Scientist: Which surface does this 83-residue minibinder cover? Its target is a DUF2059 domain-containing protein from Candidatus Saccharibacteria.

The target sequence is: MFQLDDKFFEGIGIERMSPEEAAVFKQHVQEELEARIGERIMDGFSSEKLEEFEQIMDDAPGFVDNWLRLNVPDFRNDKTFAALVQNNNGQETRQVISEFASLKWLEINRPDFNQISMLVIKEMQDELKANIDKIFS

The starting binder is: PMSLEFLAFLVSFVLSVLFGGEGEEYEELLDEFEEILDEFEELEDEMDEEELNDAFIDAVEELVSKYGSPETRERFMRRFRRR

A model of the two together, with the target as the first chain:
Amino acid sequence: MFQLDDKFFEGIGIERMSPEEAAVFKQHVQEELEARIGERIMDGFSSEKLEEFEQIMDDAPGFVDNWLRLNVPDFRNDKTFAALVQNNNGQETRQVISEFASLKWLEINRPDFNQISMLVIKEMQDELKANIDKIFS
Amino acid sequence: PMSLEFLAFLVSFVLSVLFGGEGEEYEELLDEFEEILDEFEELEDEMDEEELNDAFIDAVEELVSKYGSPETRERFMRRFRRR
């Protein structure tokens, strides 16, 4: 997960848009980048690994607890888990547990996800810089 | 020339601006837009990229004419079509 800052947009020509158009554009760029990063990060996993991730996301009965026991022992002492619980009003719901397991799955299976994300963001920025003038008349 | 995928992204943005980005009519327009995009994605390996993109814009122009005023169509064409 990432947030685009104003520096990403400064070189593209965003100032040529009205504030209302710029807000719509930034939303569209954010959504497109999230989709591209998600696709790039999930590319190349075996069907077995993809099924594992789906079962974690769906909180499949018994699967997440067993996965956490094997891969993240003592997960309740993890700083990331503590932060997720705190952000959920101190409540350790099944959704929080599943969300944490999903984050750990990604950390284990795609340790390069930050590098991948930065590459995709740069590619999109380059495409925007090269082409955005074509839609301003 | 730009890829169909990137062109579709830009067109989607412009459609959102021209049609307000919400409402039953806009949702119907989006459904048809996605059908058009799916059809042209199947043609990517069969057509030159510039020809593909030109034909895609022609198809979207017809869609914009169906849902929008003549002024809306002209605004769309001004952004994506050489005059």
């Amino acid at each position: 997960m990432f947030q685009l800052d104003d520096k990403f947009f400064e070189g593209i020509g965003i100032e040529r848009m009205s504030p209302e158009e710029a807000a719509v554009f930034k939303q569209h760029v954010q959504e497109e980048l999230e989709a591209r990063i998600g696709e790039r990060i999930m590319d190349g996993f075996s069907s077995e690994k993809l099924e594992e991730f789906e079962q974690i996301m769906d909180d499949a009965p018994g699967f997440v607890d067993n996965w956490l026991r094997l891969n993240v022992p003592d997960f309740r002492n993890d700083k990331t888990f503590a932060a997720l619980v705190q952000n959920n009003n101190g409540q350790e719901t099944r959704q929080v547990i599943s969300e944490f397991a999903s984050l750990k799955w990604l950390e284990i299976n795609r340790p390069d996800f930050n590098q991948i994300s930065m590459l995709v963001i740069k590619e999109m920025q380059d495409e925007l810089k090269a082409n955005i003038d074509k839609i301003f008349s | 020339p730009m890829s169909l995928e990137f062109l579709a992204f830009l067109v989607s943005f412009v459609l959102s601006v021209l049609f307000g980005g919400e409402g039953e009519e806009y949702e119907e327009l989006l459904d048809e837009f996605e059908e058009i995009l799916d059809e042209f994605e199947e043609l990517e390996d069969e057509m030159d990229e510039e020809e593909l993109n030109d034909a895609f814009i022609d198809a979207v122009e017809e869609l914009v004419s169906k849902y929008g005023s003549p002024e809306t169509r002209e605004r769309f064409m001004r952004r994506f079509r050489r005059r």

Colleague: It covers a mostly helical patch, with hydrophobic target residues such as F25, L128 and I135 alongside acidic E21, E32 and E39. The binder meets it mainly through helix 1, with help from helix 4. All structures and outcomes here are computed, not measured. Each variant is compared with the parent sequence, the best design so far.

Scientist: What does E5Q/F13L do to the binder?

Colleague: Predicted binding is much weaker. On helix 1, binder E5 sits near the like charges of target E32 and E39, while F13 rests against target M17, V24, F25, H28 and I135. Glutamine should ease the repulsion, but leucine may cover too little of the ring's site. With no reliable pose, the effects cannot be separated.

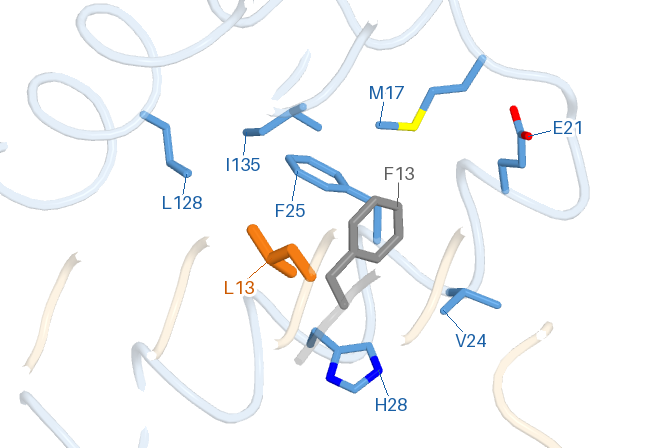
F13L is shown with the old side chain gray, the new one orange, and target residues including M17, V24, F25 and H28 blue. Throughout, dashed lines are the polar contacts of just the one model drawn; the text counts only contacts that most of the models share.

Scientist: And F9V/R78Y?

Colleague: It ranks far lower, and its placement is uncertain. Binder F9, on helix 1, normally nestles among target F25, H28, V29, E32 and M124, whereas R78 on helix 4 only grazes target S137. Valine probably cannot span that patch, though either edit could contribute.

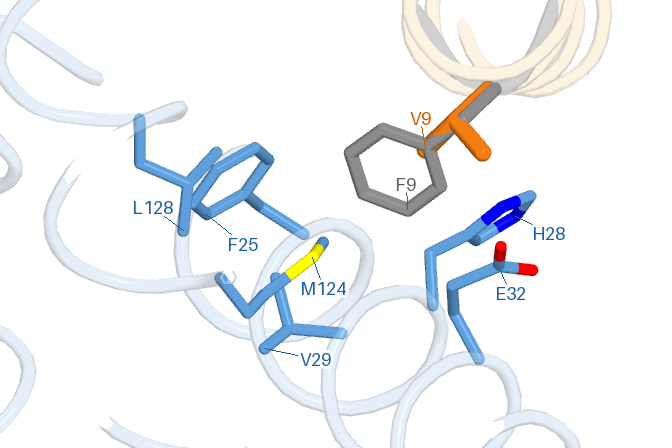
F9V is overlaid on the parent's pose beside target F25, H28, V29 and M124.

Scientist: What about F9L alone?

Colleague: That is a predicted loss, with no dependable pose. Leucine keeps binder position 9 hydrophobic, so the site around target F25 and H28 seems to prefer the size or flat face of phenylalanine.

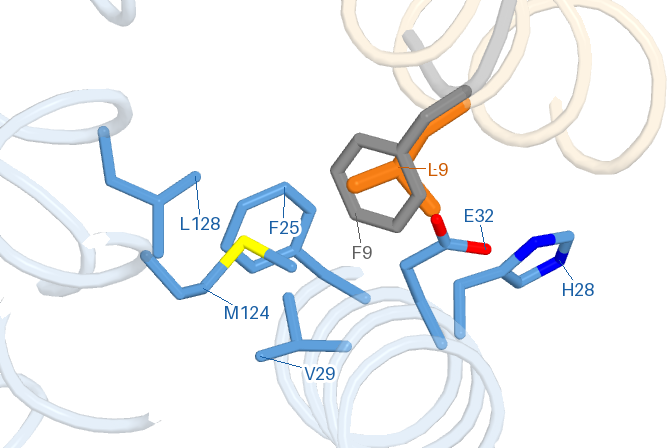
F9L appears among target F25, H28, V29 and M124.

Scientist: How does F13Q/R79V fare?

Colleague: Computed binding goes down sharply. The binder trades a ring in a largely hydrophobic site for a polar amide, and gives up the helix 4 arginine that forms a salt bridge with target E21. Either might hurt, but the new contacts cannot be read reliably.

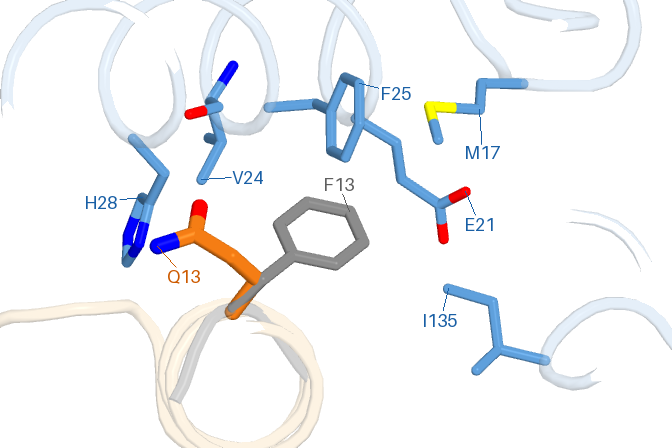
F13Q is laid onto the parent's pose near target M17, V24, F25 and I135.

Scientist: And F13L/V17L?

Colleague: It is inferior by the score. Binder V17 lies against target E21, one helical turn beyond binder F13. Enlarging it while shrinking F13 gives no trustworthy pose, so extra bulk nearby may be a poor substitute for the ring.

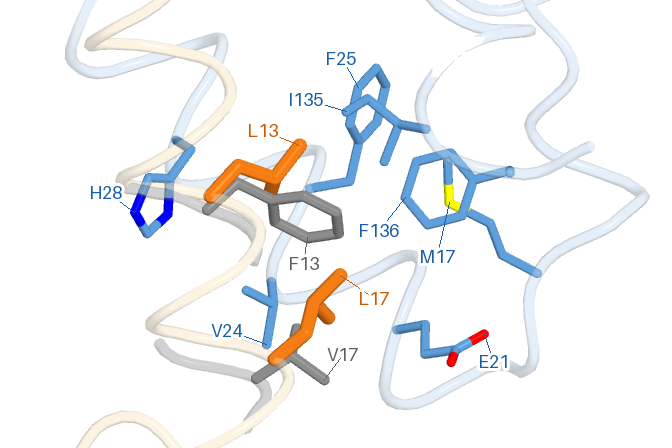
F13L/V17L is shown with target E21, V24, F25 and F136.

Scientist: What happens with R79N?

Colleague: Predicted binding is about the same, and the parent sequence stays. The salt bridge to target E21 disappears, as does binder V17's contact there, and the asparagine merely brushes target K134, I135 and S137. That bridge appears dispensable in this background.

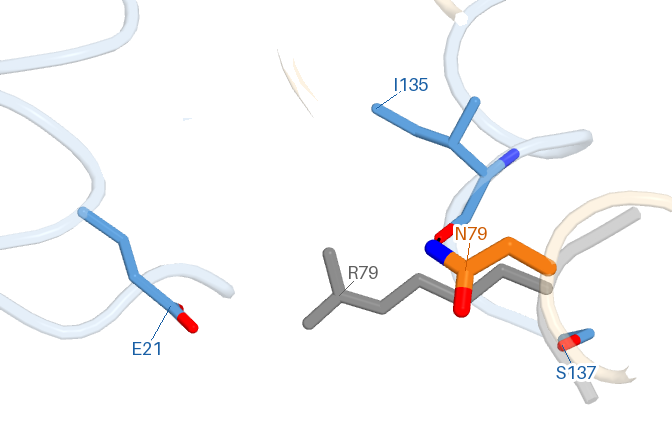
R79N appears with target E21, I135 and S137.

Scientist: What about F9Q/F13Y?

Colleague: That brings a large predicted loss. Both binder rings originally meet target F25 and H28. Replacing one with an amide and adding a hydroxyl to the other may bury polar groups without partners, although the pose is too uncertain to confirm it.

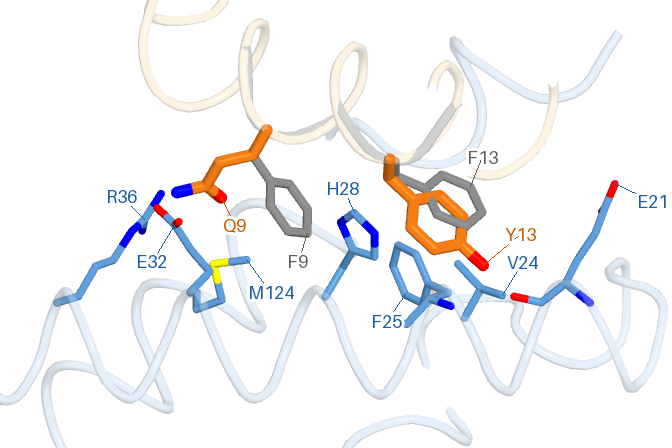
F9Q/F13Y is overlaid on the parent's pose near target V24, F25, H28 and E32.

Scientist: And E5L/L10V?

Colleague: It ranks much lower, with no settled placement. E5L removes a binder charge near target E32 and E39, while L10V shortens the helix 1 side chain that touches target I135. Valine reaches less far and favors helices less than leucine, but its role is not isolated.

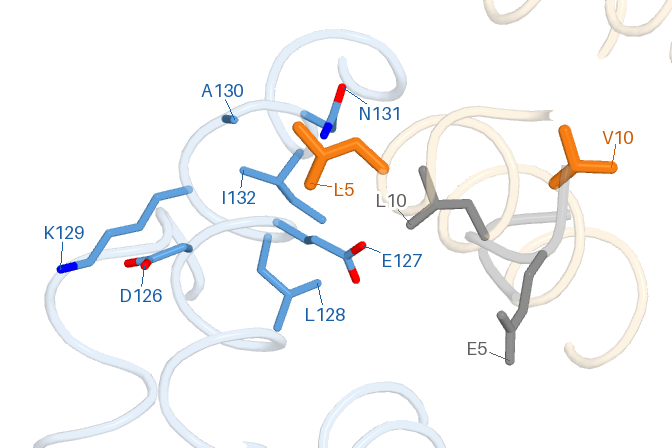
E5L/L10V is laid onto the parent's pose with target E127, L128 and N131.

Scientist: How does E5K/F13W do?

Colleague: Predicted binding is stronger, and this becomes the parent sequence. Binder W13 keeps the old ring's contacts and adds a hydrogen bond to the backbone of target E21, something the indole NH allows and phenylalanine cannot offer. Binder K5 has no persistent partner, but the repulsion from target E32 and E39 is gone. Binder V17 also gains target V24, while binder F6 loses target M124. Either edit could account for the gain.

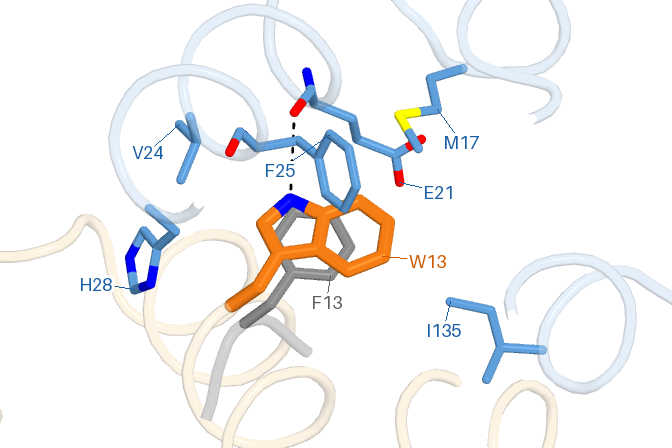
F13W is shown among target M17, E21, V24, F25, H28 and I135.

Scientist: What does S12N/F80M do from there?

Colleague: Computed binding goes down. Binder position 12, on helix 1, only skims target H28 with either residue. On helix 4, F80 leans on target I135, whereas methionine finds no lasting contact, and binder V17 loses target V24. Those losses may outweigh a new hydrogen bond from binder S16 to target H28. Binder K5 also pairs with target E39, but approaches the positive target R36.

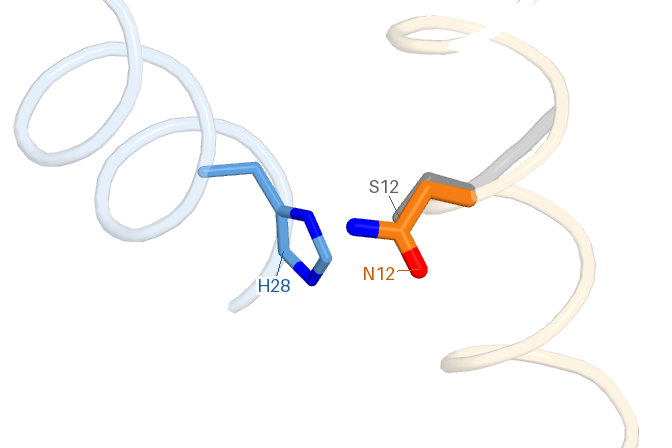
S12N appears beside target H28.

Scientist: And S12D/V17A?

Colleague: That variant ranks lower. Aspartate, like serine, hardly reaches target H28. Alanine loses valine's contacts with target E21 and V24, and binder W13 loses its hydrogen bond, although binder K5 gains a salt bridge to target E39. Valine may help seat the neighboring tryptophan, but the added negative charge could matter too.

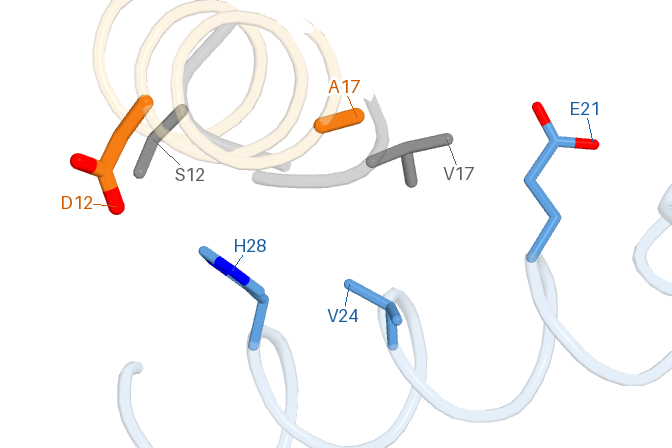
S12D/V17A is shown with target E21, V24 and H28.

Scientist: What about W13F by itself?

Colleague: Predicted binding is weaker. Phenylalanine still meets target M17, V24, F25 and H28, but loses I135 and the hydrogen bond to the E21 backbone. Since binder K5 is unchanged, this isolates a benefit of tryptophan, probably from its reach and its hydrogen bond donor.

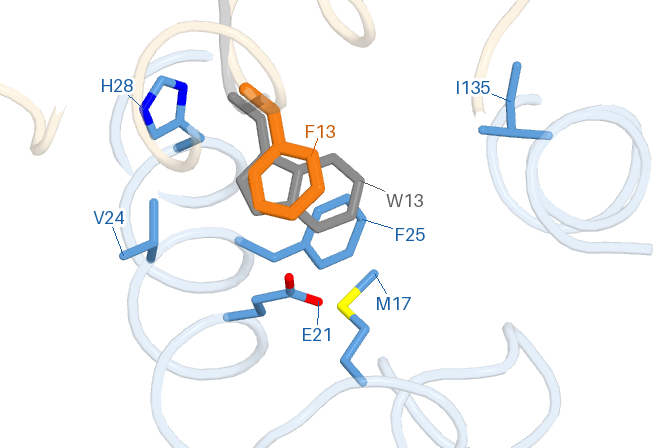
W13F appears among target E21, V24, F25 and I135.

Scientist: How does P1A/R79L compare?

Colleague: It is far inferior by the score, and cannot be placed reliably. Binder P1, in the opening loop, scarcely touches target K134, and R79 bridges to target E21. Because R79N loses that bridge without penalty, the contacts do not explain this result.

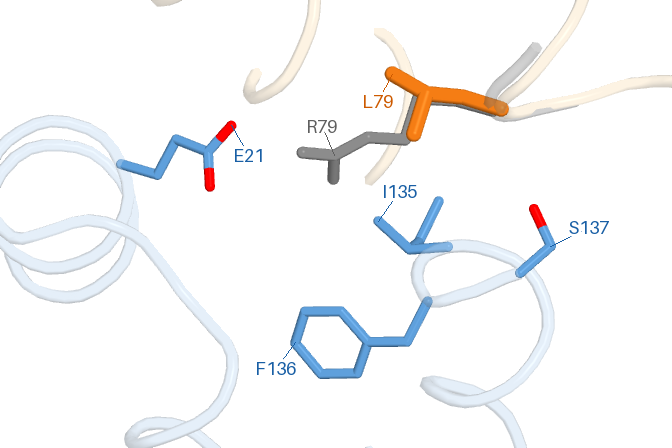
R79L is shown near target E21, I135, F136 and S137.

Scientist: And F9K/W13P?

Colleague: Computed binding falls steeply, leaving no credible pose. Both binder rings that meet target F25 and H28 are gone. Lysine would bring charge into a mostly hydrophobic site, and proline, lacking a backbone NH, may distort helix 1.

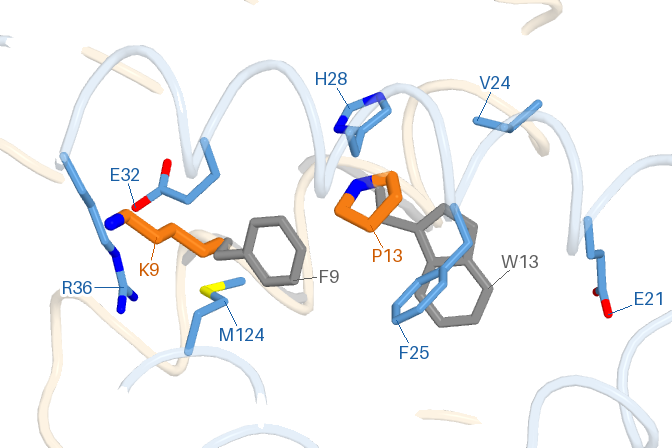
F9K/W13P is overlaid on the parent's pose beside target V24, F25, H28 and E32.

Scientist: What does F6M do?

Colleague: It gives a predicted gain and joins the parent sequence. On helix 1, methionine keeps phenylalanine's contacts with target E127, L128 and N131 and also reaches M124. Binder F9 gains target L128, and binder K5 settles against target R36 despite their like charges. A flexible side chain may fit here more easily than a rigid ring.

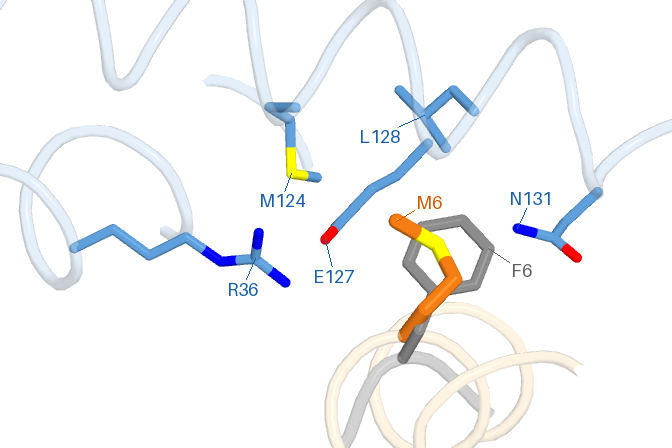
F6M appears with target M124, E127, L128 and N131.

Scientist: What about L10K/F80Y?

Colleague: Predicted binding is far weaker. Binder L10 and F80 converge on target I135 from different helices. A charge and a hydroxyl probably suit that hydrocarbon side chain poorly, though no dependable pose shows where they go.

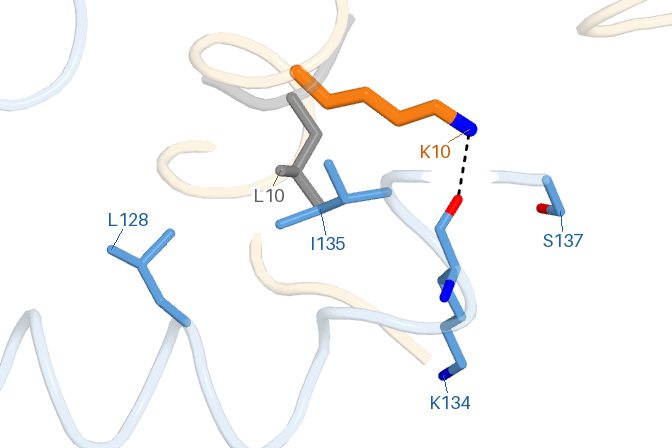
L10K is shown near target L128, K134, I135 and S137.

Scientist: And K5M/R79L?

Colleague: That is a large predicted loss. In the parent sequence, binder K5 forms a salt bridge with target E39, while binder R79 bridges to target E21 and touches I135. Methionine holds no steady contact, leucine only grazes target K134 and I135, and binder W13 loses target I135. Both variants containing R79L fare badly, which casts suspicion on leucine, but each carries another edit.

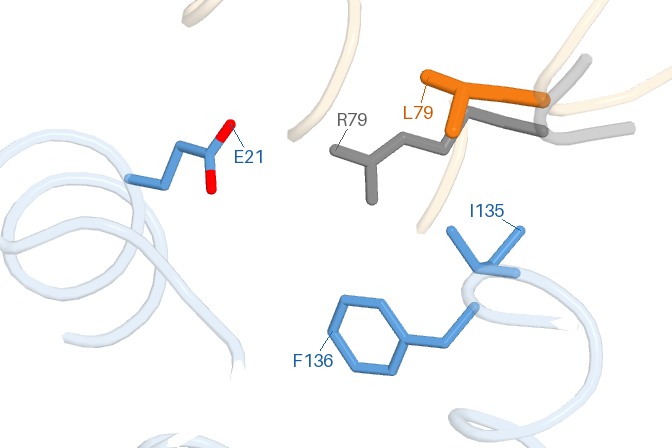
R79L appears beside target E21, I135 and F136.

Scientist: How does M6W/F9K fare?

Colleague: It ranks far lower, with its pose unresolved. Binder M6 and F9 share target M124 and L128. Tryptophan may crowd that space, while lysine replaces a well-surrounded ring with a charge that is costly to bury.

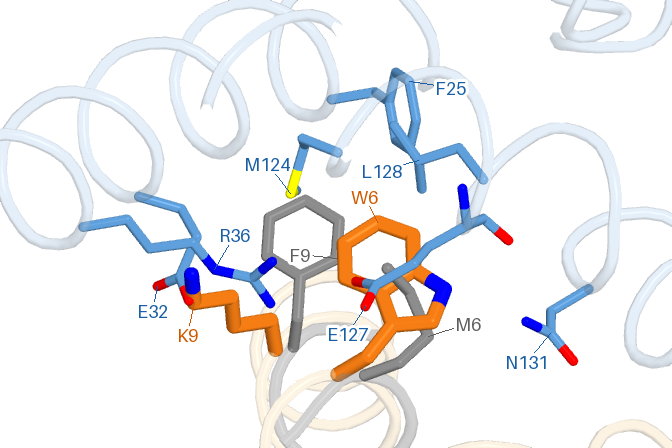
M6W/F9K is laid onto the parent's pose near target F25, M124, L128 and N131.

Scientist: And K5R/R78E?

Colleague: Computed binding goes up, and both edits are kept. Binder R5 retains the salt bridge to target E39 and adds one to E32, while still lying against the positive target R36. Its broad guanidinium group plausibly spans the acids better than lysine's amine. Binder S3 also gains a hydrogen bond to target E127. Binder position 78 only brushes target S137 before and after, so the contacts point toward K5R, though no variant isolates it.

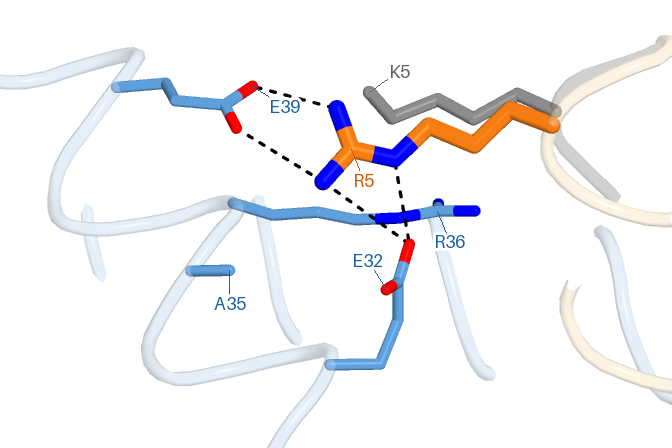
K5R is shown with target E32, A35, R36 and E39.

Scientist: Which design is best overall?

Colleague: The one carrying E5R/F6M/F13W/R78E relative to the start. Its predicted binding is much stronger than the starting binder's, and its interface is modelled with confidence.

Its sequence is: PMSLRMLAFLVSWVLSVLFGGEGEEYEELLDEFEEILDEFEELEDEMDEEELNDAFIDAVEELVSKYGSPETRERFMERFRRR

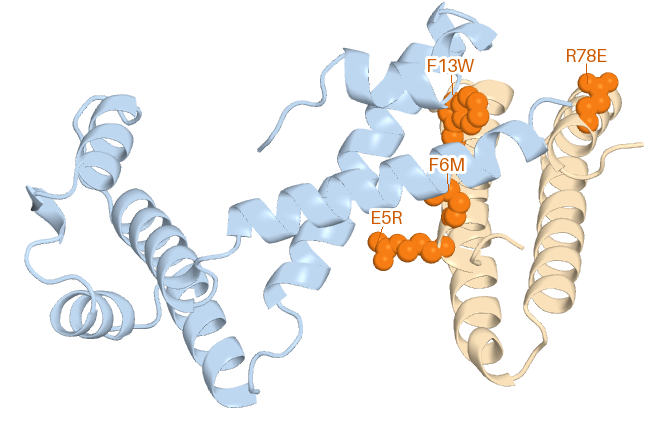
The final complex shows the target in pale blue and the binder in pale orange, with side chains that differ from the start as orange spheres.

Scientist: So what does this target want from a binder?

Colleague: The predictions favor a hydrophobic face on helix 1. At its center are binder F9, against target F25, H28, V29 and M124, and binder W13, which combines broad contact with a hydrogen bond to the target E21 backbone. Flexible methionine is preferred over phenylalanine at binder position 6, beside target L128. Single edits support each of these choices.

Paired edits suggest, less firmly, arginine at binder position 5 facing target E32 and E39, binder L10 and F80 around target I135, and binder V17 against target E21 and V24. Binder position 79 accepts asparagine in the starting background, but variants with valine or leucine there rank far lower. The predictions disfavor variants that shrink the central rings, put polar or charged groups into the hydrophobic contacts, or place proline within helix 1.